# A nanobody against a helix, loop and strand of an A/B barrel protein

A surface that mixes hydrophobic side chains with lysines and acidic residues asks two things of a binder: to cover the greasy parts, and to avoid cutting polar groups off from water without giving them a partner. This was the problem at a site on a stress-response A/B barrel domain-containing protein from Litoribrevibacter. All structures and effects described here came from computation, not from experiment.

Target sequence: MKKLMLILVMSCFGAGCANWPEASNQALNQTSVERAPKEEMKGRVQHVVLIWFKSDVSEQYIKKVTDETKQLTHIPGVITVNAGQAIPSDRPMVDDSFDLGVTMTFDSVADMKAYVNHPEHKAFLKRYIMGKVEKLSIFDFQ

Starting nanobody (VHH): QVQLVETGGGLVQPGGSLRLSCTASGFISHHNLMTWYRQAPGKQRELVAVILLLNDVTNYTDSVRGRFTISRDNTKNMVYLQMNSLKPEDTAVYYCNVVGTDSWGQGTQVTVSS

The predicted pose of the binder on its target:
């Protein structure tokens, strides 16, 4: 009877049967400790945008665009939005020359593509981005 | 490196139309912005039109809005500028550019005169 063995193990050292658990503690959960769902780790899409604005664009405008970027979280399929300015760095490998950094996450490439073509996103681009940008870099990965 | 070639310029009367073409050689990511600029004699280069290759969102400088249309053909690596209702003020050398690069062509001259 498989149930009898489980009962005995649970009391093992219930003494704090931790020992054989356990050596560890969670003998009953040893395999589950490593069972982080692959789909959650692999399936999420990361959308990264770095923006260099033209020199005639004010710092106040960039701060306004940063705040408006955070509102894109209301578009269906967007899980997270983070936006901010570059952190100055003395490290040569760090590119701190951009004006606005944006990260977004999605559950799938299909959700990201829907966001890209969503009317609210296109209106945002037309209102705040198009014609104001000196350079734009986009990186997508999962 | 991307190389750009502008074509389609010429002499037209006021009210006329021209279609400019920008042929790009080399790799262009669909995430890039493509622009048309123009430079009249004695003036600085100014933005005319911009397109985001990712989703075809466009914008224009106010003086050409409603008269000019930027478009693209990904299968031919080409960007176009359709210019209608041309005015003498549109006289300039027109350049295309991939935003964020020093890639500029020689430009194409557009002259609008009676």
């Amino acid at each position: 009877m498989k149930k009898l063995m489980l009962i005995l193990v649970m009391s093992c050292f219930g003494a704090g049967c931790a020992n054989w658990p356990e050596a560890s503690n969670q003998a009953l959960n040893q395999t589950s400790v490593e069972r982080a769902p692959k789909e959650e780790m692999k399936g999420r899409v990361q959308h990264v945008v770095l923006i260099w604005f033209k020199s005639d664009v004010s710092e106040q405008y960039i701060k306004k665009v940063t705040d408006e970027t955070k509102q894109l979280t209301h578009i269906p399929g967007v899980i997270t939005v983070n936006a901010g300015q570059a952190i100055p760095s003395d490290r040569p490998m760090v590119d701190d020359s951009f004006d606005l950094g944006v990260t977004m996450t999605f559950d799938s490439v299909a959700d990201m593509k829907a966001y890209v073509n969503h009317p609210e996103h296109k209106a945002f681009l037309k209102r705040y981005i198009m014609g104001k940008v000196e350079k734009l870099s986009i990186f997508d990965f999962q | 490196q991307v190389q750009l070639v502008e074509t389609g310029g010429g002499l037209v009367q006021p009210g006329g139309s021209l279609r400019l073409s920008c042929t790009a050689s080399g790799f262009i990511s669909h995430h890039n912005l493509m622009t048309w600029y123009r430079q009249a004699p004695g003036k600085q280069r100014e933005l005319v039109a911009v397109i985001l290759l990712l989703n075809d969102v466009t914008n224009y400088t106010d003086s050409v809005r409603g008269r000019f249309t930027i478009s693209r053909d990904n299968t031919k690596n080409m960007v176009y500028l359709q210019m209608n209702s041309l005015k003498p003020e549109d006289t300039a050398v027109y350049y295309c550019n991939v935003v964020g690069t020093d890639s500029w062509g020689q430009g194409t001259q557009v002259t609008v005169s009676s």

Residues are numbered sequentially along each chain, not by an antibody scheme. The nanobody's CDR2 lay across the target's helical residues Val116, Lys122, Leu125 and Lys126 and the loop residue Met130. CDR1 and CDR3 met the strand running from target Glu134 to Asp140. Each variant was made from the working design, the best at that point, and compared with it.

## CDR1 and CDR3 along the strand

The interaction made by the His31Met variant was predicted to keep about the strength of the working design. In CDR1, His31 had rested against target Ile138, whereas methionine found no lasting contact. The neighbouring binder residue Asn32 gained a hydrogen bond to the backbone of target Leu136, which may have offset the loss. The change was not kept.

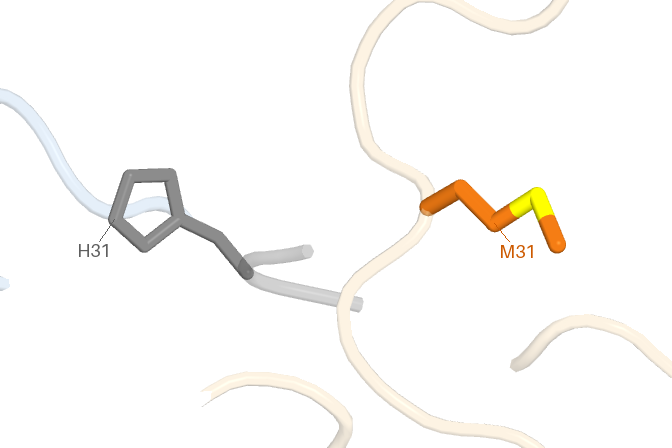
His31Met, with the old binder laid onto the new pose and no target residue near enough to draw; close-ups show old side chains in gray, new ones in orange and target residues in blue. These views use one predicted model apiece and draw its polar contacts as dashes; the text follows the consensus of the predictions, so the two can differ.

Val99His, in CDR3, reduced predicted engagement of the target. Histidine kept valine's contact with target Glu134 and added hydrogen bonds to the backbone of Val133 and Glu134. However, binder Gly100 lost its backbone-to-backbone hydrogen bond with Glu134. The new bonds apparently did not make up for disturbing that pairing.

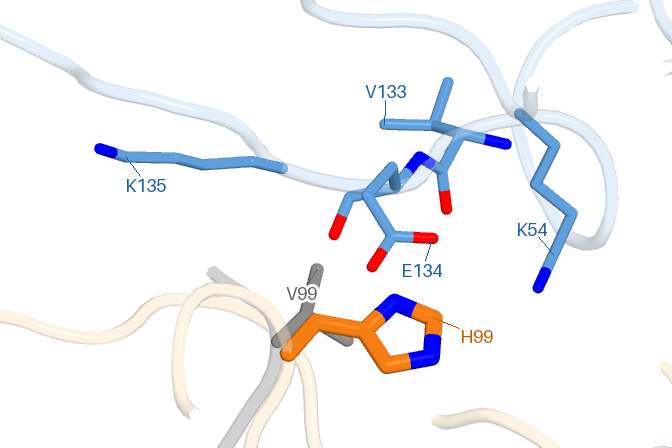
Val99His with target Lys54, Val133, Glu134 and Lys135.

## CDR2 on the helical face

The Leu54Glu/Asn55Ser variant showed greatly reduced binding in the prediction, and could not be placed reliably on the target. Both original CDR2 residues had touched target Val116, and Asn55 had also hydrogen-bonded to its backbone and lain against Lys122. A carboxylate is a poor partner for valine, and serine may be too short to replace the amide, but the two effects could not be separated.

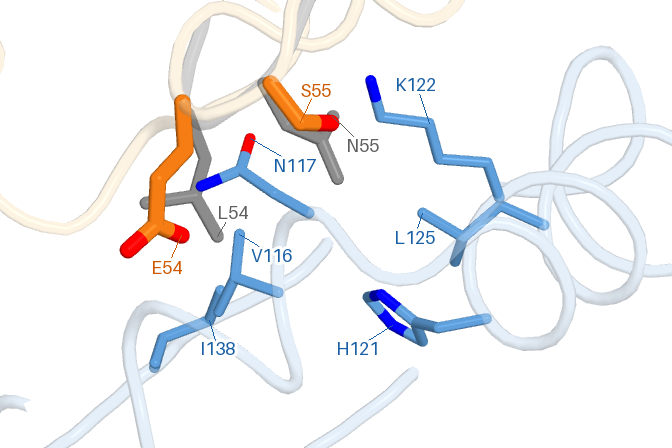
Leu54Glu/Asn55Ser with target Val116, Asn117, His121, Lys122, Leu125 and Ile138.

Asn32Leu/Val57Gln was expected to weaken binding severely, and it too gave no dependable model of the complex. Asn32 had only grazed target Leu136, while Val57 in CDR2 had nestled among Lys122, Leu125, Lys126 and Met130. A longer, polar glutamine plausibly fitted badly among these hydrophobic groups and lysine stems, although the change at position 32 may have contributed.

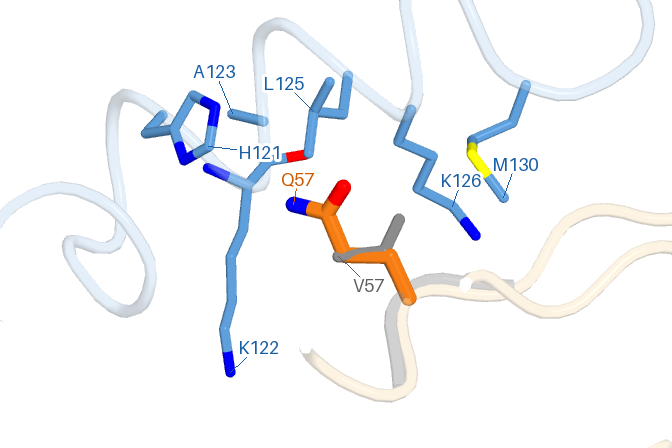
Val57Gln, laid onto the earlier pose, with target His121, Lys122, Ala123, Leu125, Lys126 and Met130.

## The strand edge and the Met130 loop

For the Asn32Thr/Gly100Phe variant, the predicted affinity declined. Threonine lost even the faint contact of Asn32 with target Leu136. Phenylalanine leaned on target Lys135, but the backbone bond from position 100 to Glu134 was gone. Glycine can adopt backbone angles that are difficult for other residues, which may have allowed that bond, though neither change was tried alone.

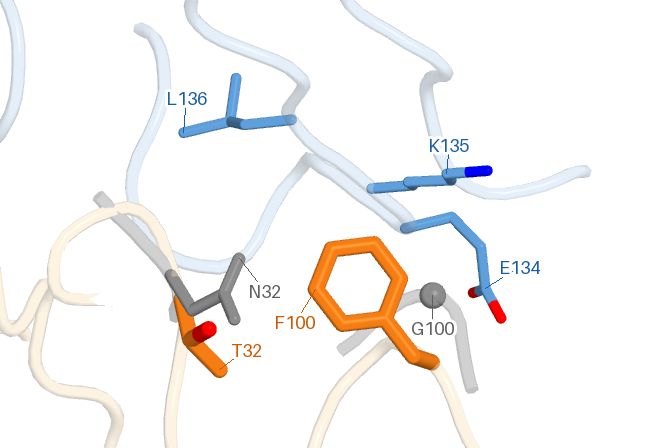
Asn32Thr/Gly100Phe with target Glu134, Lys135 and Leu136.

In the Val50Trp variant, the binder's modelled hold on the target was far weaker, and its position became uncertain. Val50 in CDR2 had sat directly against target Met130. Tryptophan is also hydrophobic, so the likely difficulty was size: an indole in a space filled by valine could push the partners apart.

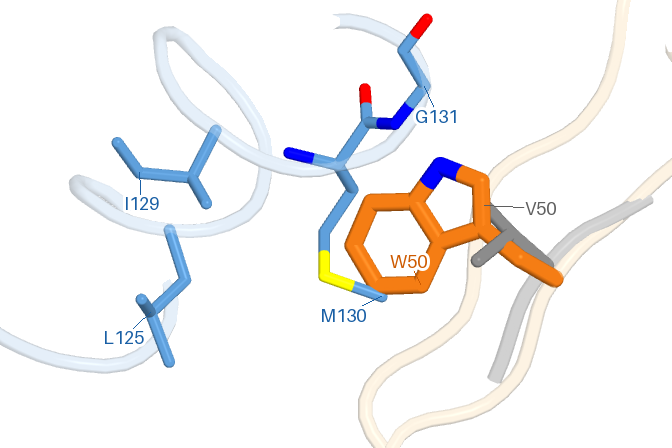
Val50Trp, laid onto the earlier pose, with target Leu125, Ile129, Met130 and Gly131.

The interaction made by the Val99Met variant lost predicted strength against the working design. Methionine reached target Val133 as well as Glu134, but binder Leu33 lost Val133, and the bond between Gly100 and Glu134 broke again. Both a polar and a nonpolar replacement had now cost that bond, suggesting that the compact valine helped keep CDR3 aligned with the strand.

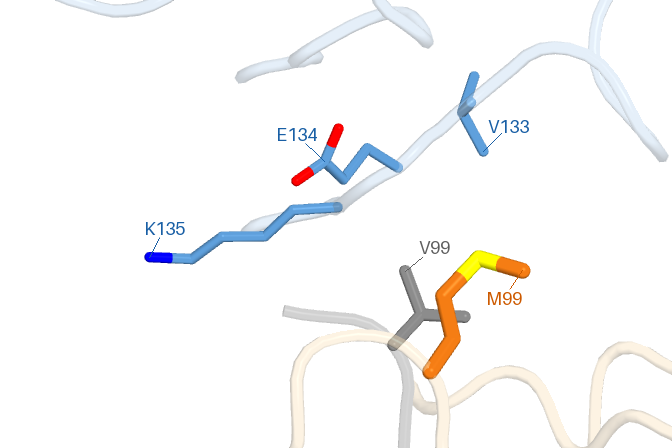
Val99Met with target Val133, Glu134 and Lys135.

The computed effect of Ile51Glu/Leu52Ile on target engagement was a large reduction, with no trustworthy bound arrangement. In CDR2, Leu52 had pressed on target Met130, while Ile51 scarcely reached it. Position 51 commonly faces into a nanobody's core, where a charge could unsettle the loop, and isoleucine's branching could have altered the fit at 52. Either might have been responsible.

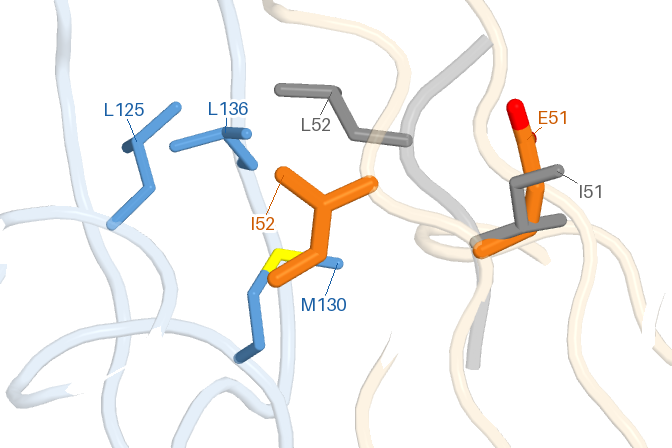
Ile51Glu/Leu52Ile with target Leu125, Met130 and Leu136.

## Around Val116 and the helix lysines

The Val57Leu/Gly100Glu variant showed much poorer modelled binding. Leucine touched the same target residues as valine, but binder Thr58 lost its backbone hydrogen bond to Lys126. Glutamate gave up the Gly100 bond to Glu134 and only brushed Lys135 and Leu136. The binder's framework Arg65 no longer lay near the like-charged Lys126, but any relief was evidently outweighed.

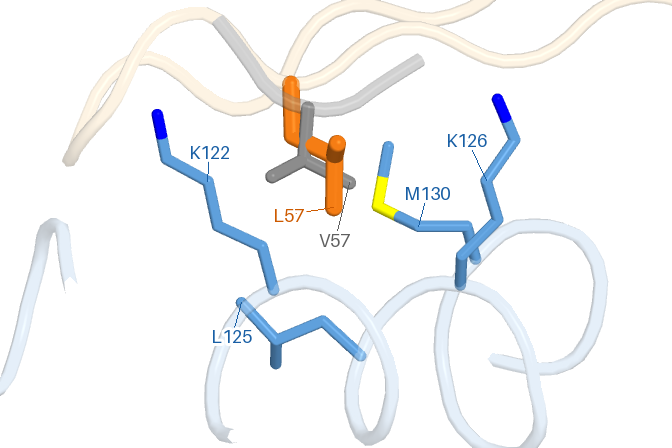
Val57Leu from the double variant, with target Lys122, Leu125, Lys126 and Met130.

Asn55Asp was expected to weaken binding sharply, and no convincing complex was obtained. Aspartate has nearly the shape of asparagine, but carries a charge and lacks the amide's hydrogen-bond donor. It probably could not satisfy the backbone carbonyl of target Val116, and the nearby positive Lys122 did not appear to compensate.

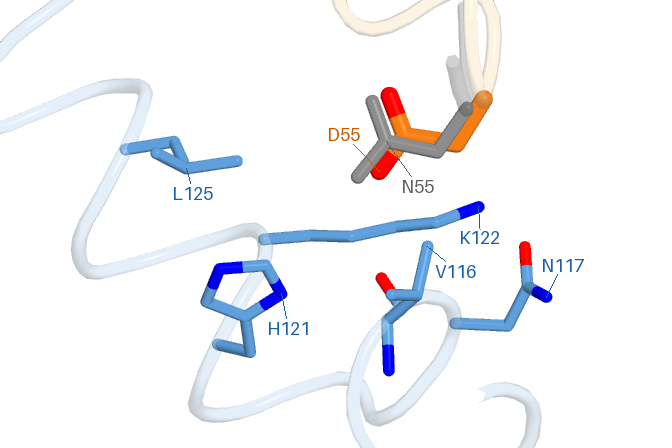
Asn55Asp with target Val116, Asn117, His121, Lys122 and Leu125.

For the Leu54Tyr variant, computed affinity fell. Leucine had touched only target Val116, whereas tyrosine also reached His47 and Ile138 and hydrogen-bonded to Asp140. These added contacts did not explain the decline, a reminder that a busier interface need not be a better one.

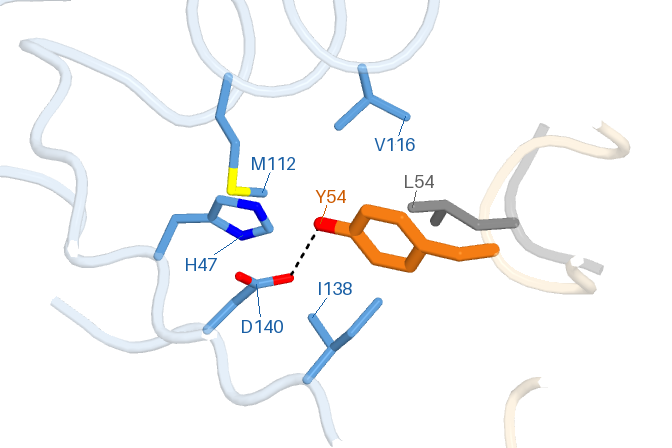
Leu54Tyr with target His47, Met112, Val116, Ile138 and Asp140.

With Val57Leu alone, the binder's predicted hold was much weaker. Leucine kept target Lys122, Leu125 and Met130 but lost Lys126, which binder Asn59 now touched. Elsewhere, binder Leu33 lost Val133, Leu52 lost Met130 and Asn55 lost its packing against Val116. One extra carbon seemed enough to shift the whole interface. This change could by itself have accounted for the result of Val57Leu/Gly100Glu, and it suggested that length was also a problem for glutamine here.

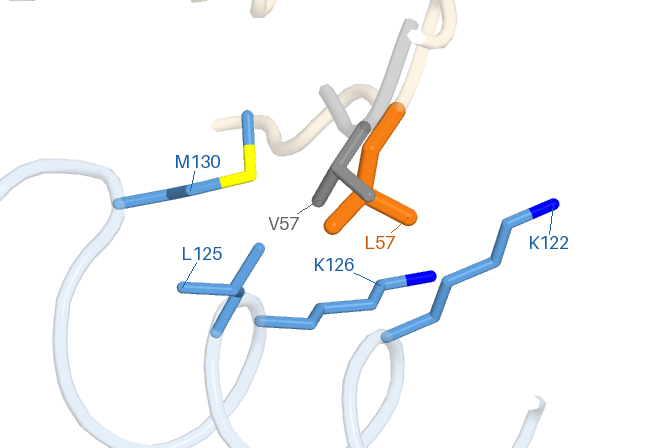
Val57Leu with target Lys122, Leu125, Lys126 and Met130.

## The flanks of Met130

The interaction made by the Thr58Leu variant was predicted to lose strength. The backbone of Thr58 in CDR2 had hydrogen-bonded to target Lys126, while leucine only skimmed Lys126 and Met130. Threonine favors an extended backbone and may have held that bond in position. Binder Arg65 again ceased to crowd Lys126, without a net benefit.

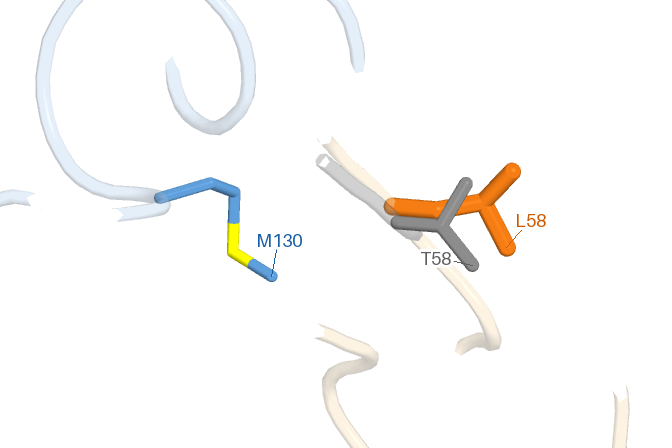
Thr58Leu with target Met130.

Asn59Trp improved predicted target engagement. Asn59, at the end of CDR2, had touched target Met130 and hydrogen-bonded to its backbone. Tryptophan gave up that bond but spread over both Met130 and Gly131. Because glycine has no side chain, a flat ring can lie close to the backbone there, which probably explained the gain. Binder Arg65 also stood clear of Lys126, although the same separation had occurred in poorer variants. This became the working design.

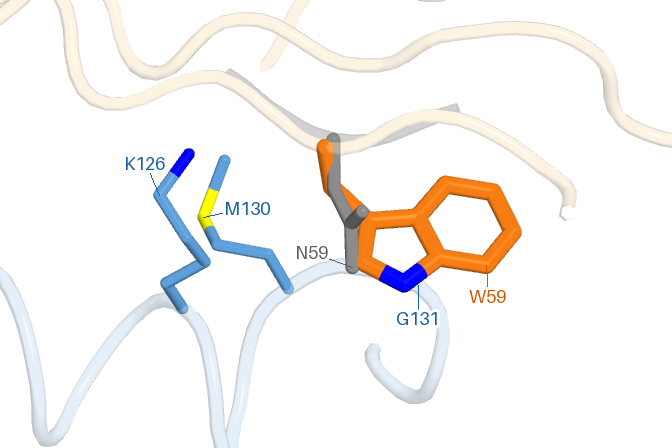
Asn59Trp with target Lys126, Met130 and Gly131.

The His31Tyr/Leu52Phe variant showed improved modelled binding over the Trp59 design. Tyrosine kept histidine's contact with target Ile138 and added a hydrogen bond to Asp140, a natural partner for its hydroxyl. Where Leu52 had met only target Met130, phenylalanine also reached Leu125 and Leu136, bridging the hydrophobic surface from helix to strand. Both changes looked chemically favorable, but neither could be credited alone. Both were carried forward.

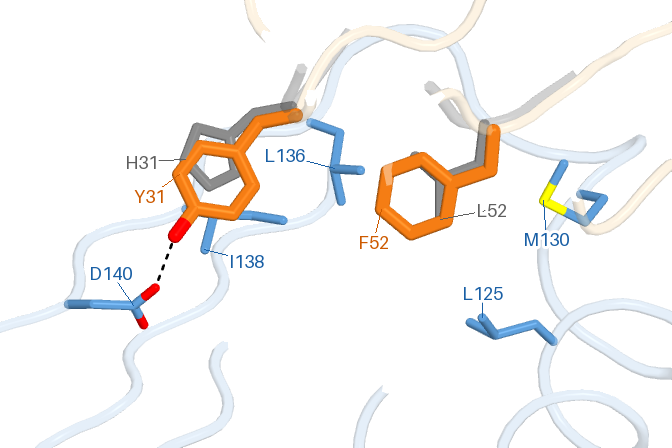
His31Tyr/Leu52Phe with target Leu125, Met130, Leu136, Ile138 and Asp140.

Ile51Val was expected to leave binding about as it was. Both side chains made only marginal contact with target Met130, so removing a carbon while keeping a branched hydrophobic residue seemed to matter little. Ile51 was retained.

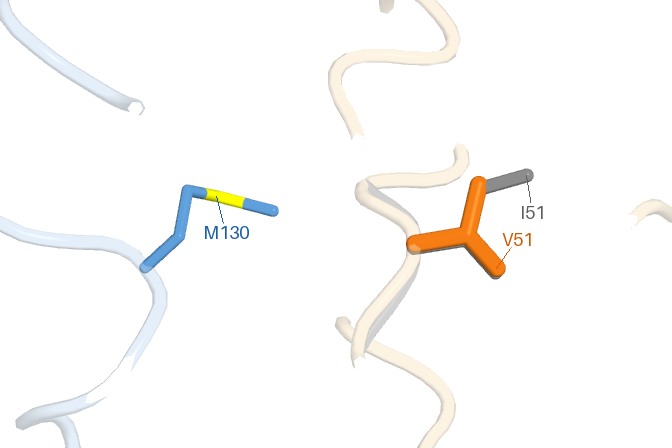
Ile51Val with target Met130.

## What the site asks of a binder

The best design overall carried His31Tyr/Leu52Phe/Asn59Trp and was predicted to bind better than the starting nanobody. Its interface was modelled with confidence and included framework contacts, with binder Tyr37 hydrogen-bonding to target Lys54 and Leu47 resting on Gly131.

Final sequence: QVQLVETGGGLVQPGGSLRLSCTASGFISHYNLMTWYRQAPGKQRELVAVIFLLNDVTWYTDSVRGRFTISRDNTKNMVYLQMNSLKPEDTAVYYCNVVGTDSWGQGTQVTVSS

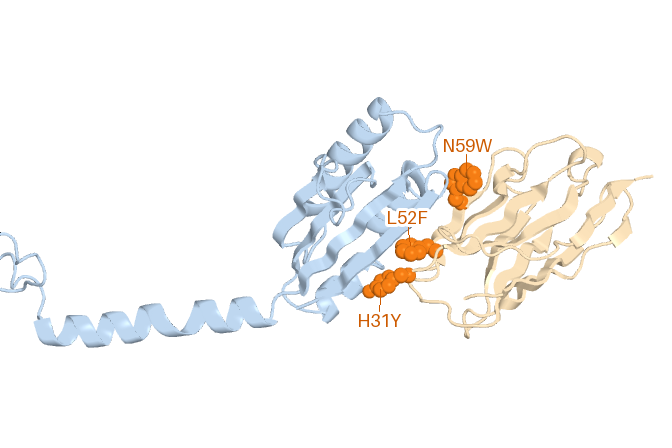
The final complex, with the target in pale blue, the binder in pale orange and side chains that differ from the start as orange spheres.

The predictions favored a close hydrophobic fit around target Met130, supplied by binder Leu33, Val50, Phe52, Val57 and Trp59. Aromatic rings suited places with apparent room: position 59 over Gly131 and, as a pair, position 52 between Leu125 and Leu136 with position 31 reaching Asp140. Positions 50 and 57 favored the small valine, and position 54 favored leucine over tyrosine beside Val116.

They also favored preserving hydrogen bonds that involve backbone atoms: the neutral amide of Asn55 to target Val116, Thr58 to Lys126, and Gly100, with valine beside it, to Glu134. The changes to avoid were extra bulk at 50, 57 or 99, an acid at 55, and probably acids at 51 and 54, which were tried only in pairs. New contacts were generally a poor trade when they displaced these bonds or loosened the packing around Met130.